The target was a bacterial carrier domain-containing protein.

Target sequence: MIKDIVFEAVKSVNKELKNKDLEVVSEETILFERLDSMAILDLILEIEGSIQVEYGRYIQVADDTMMDAIKTPFKTVGTLVEFIEGKV

Starting nanobody (VHH), numbered sequentially along the chain: QVKLQQSGGGLVQPGGSLRLSCAASESLSPPYPLGWYRQAPGNQRELVATILRNDLKLYADSVKGRFTISRDNAKNTVYLQMNNLEPGDTAVYYCNLRDERGPPRGDKYWGQGTQVTVSS

Backbone model:
Amino acid sequence: MIKDIVFEAVKSVNKELKNKDLEVVSEETILFERLDSMAILDLILEIEGSIQVEYGRYIQVADDTMMDAIKTPFKTVGTLVEFIEGKV
Amino acid sequence: QVKLQQSGGGLVQPGGSLRLSCAASESLSPPYPLGWYRQAPGNQRELVATILRNDLKLYADSVKGRFTISRDNAKNTVYLQMNNLEPGDTAVYYCNLRDERGPPRGDKYWGQGTQVTVSS
């Protein structure tokens, strides 16, 4: 499931960040504001890799607005999941 | 092991231009994510620009419209064209390559860094 892939990716990236606000992940978890630019890119690239392994095809999750604080589709875990689900 | 050799940089006046180069020691035929980060004294390293799969280019808001990232696969080189430079662009600039061979989150390789100083 896309949700499970995203949850595990957030936990994986957080092993390096050690951010308390990302230790318990739900769809309501605030995401963009809690990650620096490197961590956001790490997260999205890890998700793309996991989708390719599980679904057998590449789906680009990276978006040209993803670093824009106003326009990003990745403000929460839930909006990121919805964005990805619209592409599968 | 990929090695990244940076060139370019230096001192320029506000409004000036510079072009940074980063040559990889190995082929860039698999389109590895390549990018530029910068770090000013006392700050964390931040993304400036990156090229992803399908030639998707991302830029920090602070540099959009002024900086252009490009890649020359025949020369295994990524470039950063910096126009209309401002004092706030002063930093050490690092190129970065993400090796996507193997597990979904692979190794990151960094260039040696180059100083860009924008001062009147």
């Amino acid at each position: 499931m896309i949700k499970d892939i995203v949850f595990e990716a957030v936990k994986s990236v957080n092993k390096e960040l050690k951010n308390k606000d990302l230790e318990v992940v739900s769809e309501e978890t605030i995401l963009f504001e809690r990650l620096d630019s490197m961590a956001i890119l790490d997260l999205i690239l890890e998700i793309e890799g996991s989708i390719q392994v599980e679904y057998g095809r590449y789906i680009q999750v990276a978006d040209d607005t993803m670093m824009d604080a106003i326009k990003t589709p990745f403000k929460t875990v839930g909006t990121l999941v919805e964005f990805i689900e619209g592409k599968v | 092991q990929v090695k990244l050799q940076q060139s370019g940089g230096g001192l320029v006046q506000p409004g000036g231009s510079l072009r940074l180069s980063c040559a990889a020691s190995e082929s860039l035929s698999p389109p590895y994510p390549l990018g530029w980060y910068r770090q000013a004294p006392g700050n964390q390293r931040e993304l400036v620009a990156t090229i992803l799969r399908n030639d998707l280019k991302l830029y920090a808001d602070s540099v959009k419209g002024r900086f252009t990232i490009s890649r020359d696969n025949a020369k295994n080189t990524v470039y950063l064209q910096m126009n209309n430079l401002e004092p706030g662009d002063t930093a050490v600039y690092y190129c970065n390559l993400r090796d996507e061979r193997g597990p979904p989150r692979g190794d990151k390789y960094w260039g040696q860094g180059t100083q860009v100083t924008v001062s009147s």

All structures and binding changes here came from a computational model's assessment of each variant's interface, and none was measured.

The first mutant carried p.Leu52Glu in the nanobody's CDR2, where leucine had rested against target Leu41. Predicted binding was weaker than for the starting nanobody, which remained the parent sequence. Glu52 touched target Ala62 and lay close to target Glu48, while binder Thr50 took up contact with Leu41 and binder Leu56 left target Asp64. Trading a hydrophobic contact for neighboring negative charges probably accounted for the loss.

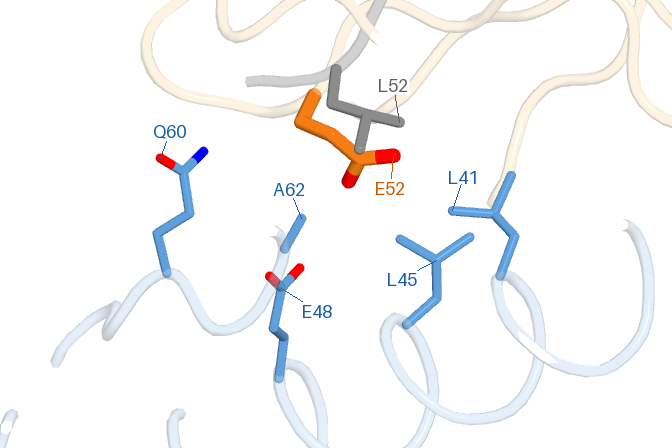
Close-up of p.Leu52Glu with target Leu41, Glu48 and Ala62, showing the old side chain in gray, the new one in orange and target residues in blue. The close-ups each come from a single predicted structure, whose polar contacts are dashed; some don't hold up in repeat predictions, and the text doesn't count them.

The substitution p.Thr50Ser shortened a CDR2 residue that only grazed target Leu41. It was predicted to be harmless, though no help, and the parent sequence was kept. Serine made the same marginal contact, suggesting that the threonine methyl group contributed little.

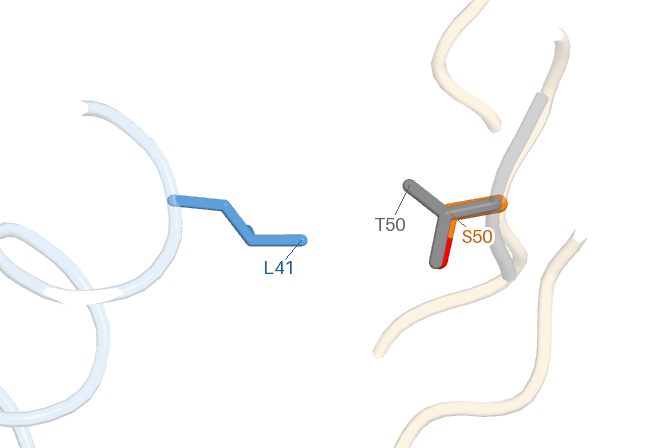
The p.Thr50Ser substitution beside target Leu41.

Next, p.Pro33Ala in CDR1 was combined with p.Leu52Arg. The proline had lain against target Leu45, and the leucine against target Leu41. This mutant scored below the parent sequence and was dropped. Ala33 scarcely reached Leu45, and Arg52 exchanged the Leu41 contact for a salt bridge to target Glu48 and a hydrogen bond to target Tyr58. In CDR3, Pro103 met target Ser50 and Val53, and Arg105 met target Asp42, but binder Leu56 lost target Asp64. The new contacts apparently did not compensate for poorer hydrophobic packing, although neither substitution could be blamed individually.

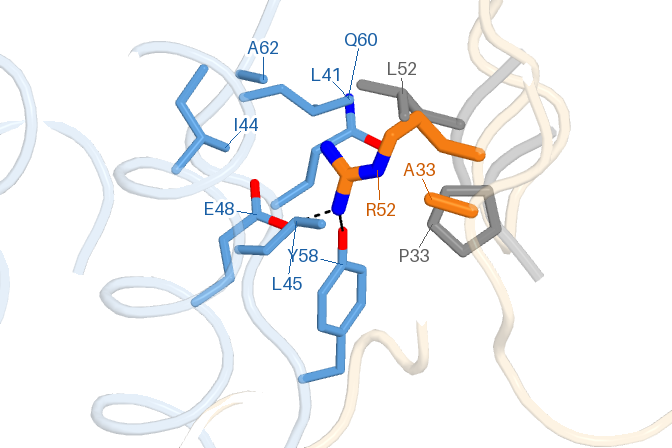
The p.Pro33Ala and p.Leu52Arg substitutions with target Leu41, Leu45, Glu48 and Tyr58.

Another mutant paired p.Thr50Asp with p.Leu56Ala in CDR2. Thr50 had brushed target Leu41, whereas Leu56 had covered the target loop at Ala62, Asp63 and Asp64. The pair was computed to be highly unfavorable and was not retained. No reliable binding pose emerged, so new contacts could not be assigned. A charge beside Leu41 or the loss of side-chain bulk against the loop could each have been responsible.

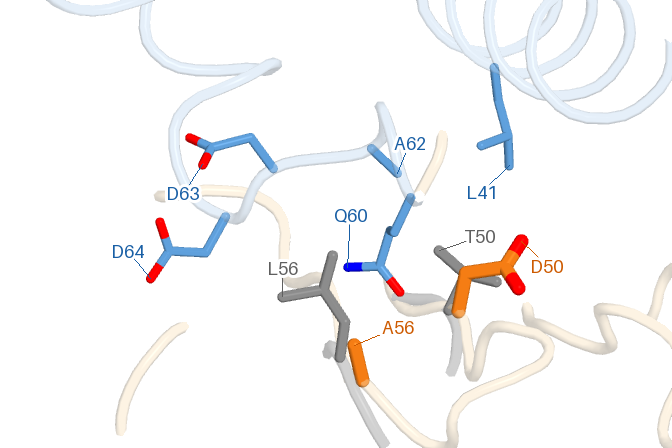
The p.Thr50Asp and p.Leu56Ala substitutions near target Leu41, Ala62, Asp63 and Asp64.

The substitutions p.Pro33Leu and p.Pro104Ala replaced a CDR1 proline touching target Leu45 and a CDR3 proline with no persistent target contact. The modelled interaction got stronger, and this mutant became the parent sequence. Leu33 still lay against Leu45, Ala104 made no lasting contact, and binder Arg98 lost its contact with target Leu41. Leucine may have fitted the hydrophobic helix surface better, but removing either proline could also have relaxed a loop, and the two effects were not separated.

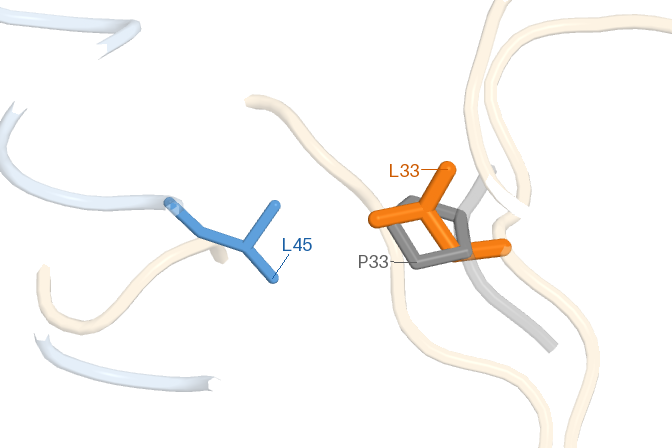
The p.Pro33Leu substitution beside target Leu45.

On this background, p.Leu56Trp and p.Leu58Gln were introduced together in CDR2. Leu56 had contacted target Gln60, Ala62, Asp63 and Asp64, and Leu58 had contacted target Asp64 and Met66. Predicted binding was much weaker, and the parent sequence stood. The model could not place the mutant with confidence. Tryptophan may have crowded the target loop, or the polar glutamine may have been a poor partner for Met66.

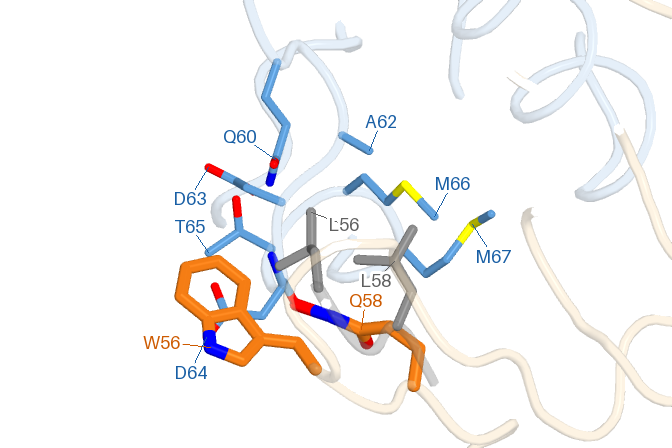
The p.Leu56Trp and p.Leu58Gln substitutions along the target loop from Gln60 to Met67.

A further mutant combined p.Leu52Ile with p.Arg53Ile. Besides the contact between Leu52 and target Leu41, this involved CDR2 Arg53, which had leaned on target Tyr58 and formed a backbone hydrogen bond with target Gln60. The mutant scored far below the parent sequence and was discarded. It had no dependable pose. Adjacent β-branched residues might have distorted CDR2, and the arginine's long, charged side chain was also gone, but the cause remained unresolved.

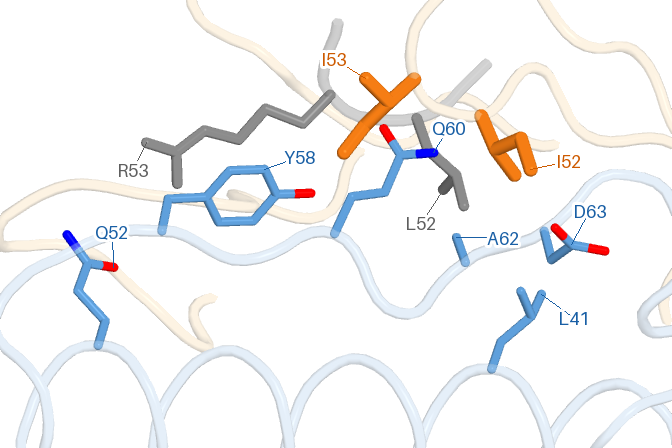
The p.Leu52Ile and p.Arg53Ile substitutions with target Leu41, Tyr58 and Gln60.

The single substitution p.Leu58Ala trimmed the side chain lying against target Asp64 and Met66. It was predicted to be very harmful and was not carried forward. Alanine still touched both residues, but the surrounding contacts changed: binder Leu52 moved from target Leu41 to Ala62, binder Leu56 lost Ala62, and framework Lys64 formed a salt bridge with target Asp68. The bulk of residue 58 therefore seemed to help seat the rest of CDR2.

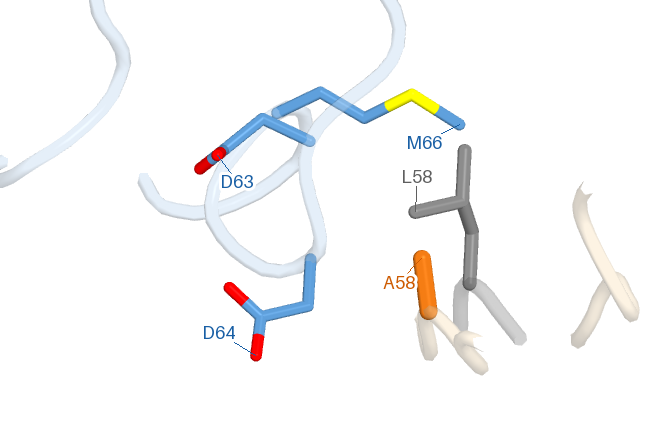
The p.Leu58Ala substitution with target Asp63, Asp64 and Met66.

With p.Leu56Arg, a positive charge replaced the leucine that contacted target Gln60, Ala62, Asp63 and Asp64. The modelled interaction became much weaker, leaving the parent sequence in place. No trustworthy pose was obtained. Although nearby aspartates can attract arginine, this site appeared to depend more on the close fit of a medium-sized nonpolar side chain, in keeping with the earlier mutants carrying alanine or tryptophan there.

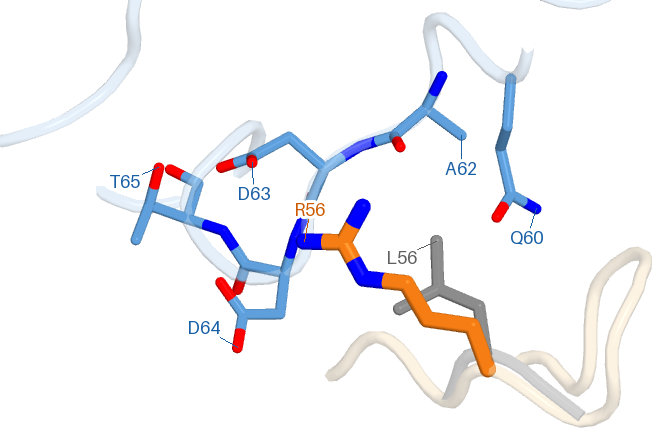
The p.Leu56Arg variant superimposed on the parent's pose, with target Gln60, Ala62, Asp63 and Asp64.

In CDR3, p.Arg98Phe replaced a residue that had formed a salt bridge with target Asp42 and rested on target Leu45. This was computed to be strongly unfavorable, and the arginine was kept. The binding pose became uncertain. Phenylalanine could in principle pack against leucine but could not pair with aspartate, so the missing salt bridge was a plausible cause, as was the ring's different shape.

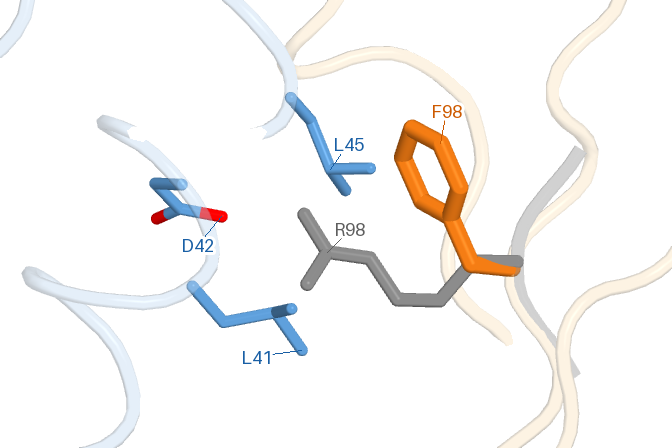
The p.Arg98Phe substitution with target Leu41, Asp42 and Leu45.

The pair p.Leu52Tyr and p.Arg98Lys altered both the CDR2 contact with target Leu41 and the CDR3 contacts with target Asp42 and Leu45. Predicted binding fell far below that of the parent sequence, which was retained. The model settled on no convincing pose. Lysine preserved the charge but lacked arginine's reach and hydrogen-bonding geometry, while tyrosine added considerable bulk. Because both changed at once, the result did not show whether lysine alone was tolerated.

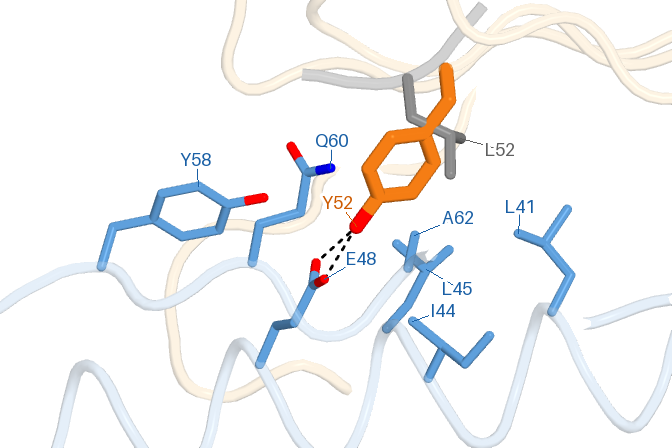
The p.Leu52Tyr substitution with target Leu41, Leu45, Glu48 and Tyr58.

The substitution p.Leu52Phe by itself put an aromatic ring in place of the leucine touching target Leu41. It was predicted to be very harmful and was set aside. Phe52 contacted both Leu41 and target Ala62, but the nanobody shifted on the target. Binder Arg53 lost its backbone hydrogen bond to target Gln60, and framework Asp61 moved away from the like-charged target Asp68. Hydrophobicity alone was apparently insufficient at position 52, where the larger ring seemed to displace CDR2.

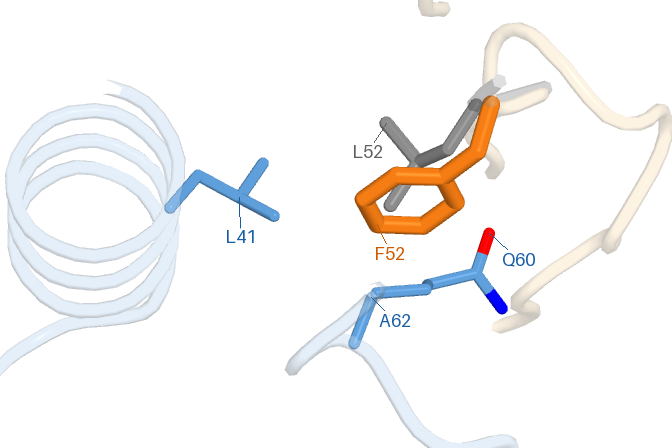
The p.Leu52Phe substitution with target Leu41, Gln60 and Ala62.

Aromatic residues were also introduced by p.Arg53Trp and p.Leu58Phe. Arg53 had engaged target Tyr58 and Gln60, and binder Leu58 had engaged target Asp64 and Met66. The mutant scored well below the parent sequence, a large loss, and was not adopted. Its position on the target could not be established. Either ring may have been too bulky or rigid to fit against the target loop.

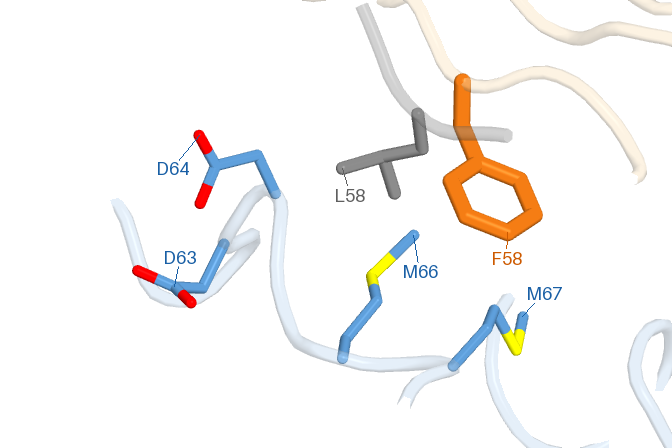
The p.Leu58Phe substitution with target Asp64, Met66 and Met67.

With p.Leu52Gln, the binder residue resting on target Leu41 became polar but stayed uncharged. Predicted binding was weaker, so leucine was retained. Gln52 touched target Ala62 instead, framework Leu47 picked up Leu41, and binder Leu56 lost target Asp64. The resemblance to the glutamate mutant suggested that leaving Leu41 was costly even without charge repulsion.

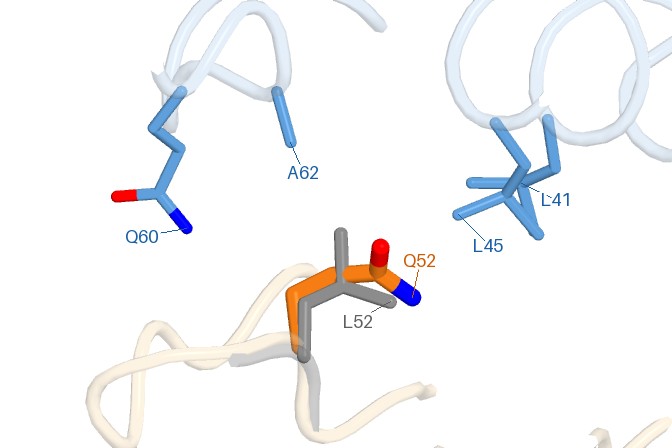
The p.Leu52Gln substitution with target Leu41, Leu45 and Ala62.

The substitution p.Leu58Ile changed the branching of the binder side chain touching target Asp64 and Met66. It was predicted to be helpful, and the mutant became the new parent sequence. Ile58 kept both contacts, and CDR3 Arg105 gained a salt bridge with target Glu16. Isoleucine may have fitted the loop more closely while preserving the volume that alanine lacked. The local contacts did not explain the gain, nor how the salt bridge arose in another loop.

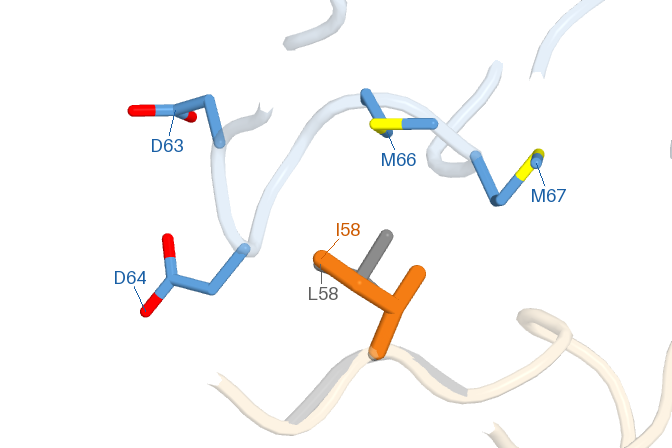
The p.Leu58Ile substitution with target Asp64, Met66 and Met67.

In p.Arg53Tyr, tyrosine replaced the CDR2 arginine that lay along target Tyr58 and made a backbone hydrogen bond with target Gln60. The change was computed to be highly unfavorable, and the parent sequence was kept. Tyr53 only skimmed Tyr58, and the hydrogen bond was gone. Binder Leu52, Leu56 and Ile58 also lost target Leu41, Gln60 and Asp64, respectively. Arg53 thus appeared to anchor CDR2, consistent with the earlier mutants carrying isoleucine or tryptophan there.

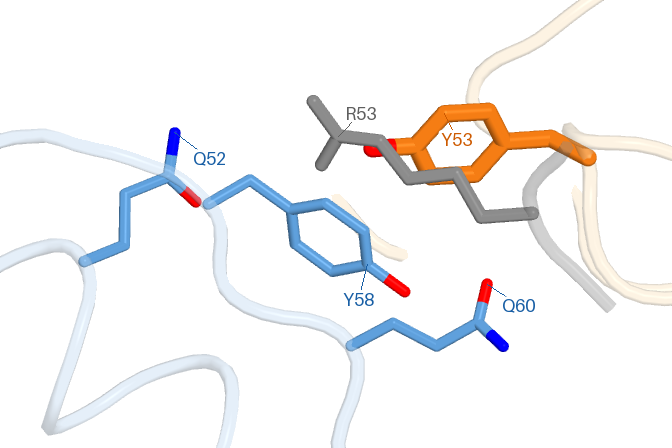
The p.Arg53Tyr substitution with target Gln52, Tyr58 and Gln60.

The best design overall carried p.Pro33Leu, p.Leu58Ile and p.Pro104Ala. Its predicted binding was much stronger than that of the starting nanobody, and its interface was modelled with confidence.

Final sequence: QVKLQQSGGGLVQPGGSLRLSCAASESLSPPYLLGWYRQAPGNQRELVATILRNDLKIYADSVKGRFTISRDNAKNTVYLQMNNLEPGDTAVYYCNLRDERGPARGDKYWGQGTQVTVSS

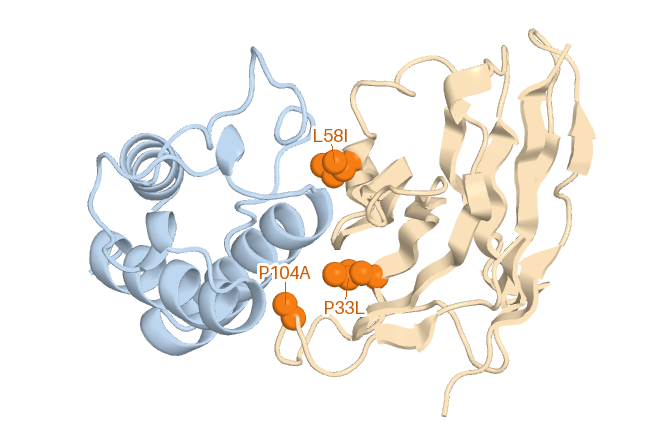
The final complex, with the target in pale blue, the binder in pale orange and side chains that differ from the start as orange spheres.

Taken together, the predictions favored medium-sized aliphatic binder residues on this target: Leu52 against target Leu41, Leu56 against target Gln60 and Ala62 to Asp64, and Ile58 against target Asp64 and Met66. Leu33 against target Leu45 was favored in combination with Ala104. Arginine was preferred at binder position 53, against target Tyr58 and Gln60, and at position 98, where it paired with target Asp42 and covered Leu41 and Leu45 in the final model. Binder position 50 accepted either threonine or serine.

Other modelled contacts were not tested by substitution. Framework Tyr37, Arg45 and Trp110 lay against target Met38, framework Leu47 engaged target Ser37 and Met67, and CDR3 Arg105 and Lys108 paired with target Glu16 and Asp42, respectively. Framework Asp61 remained near the like-charged target Asp68.

The predictions disfavored aromatic replacements at binder positions 52, 53 and 98, polar or charged residues at 52, arginine at 56 and alanine at 58. Despite the target's acidic surface, they favored preserving the close fit of CDR2 and the existing arginines over adding charge or bulk.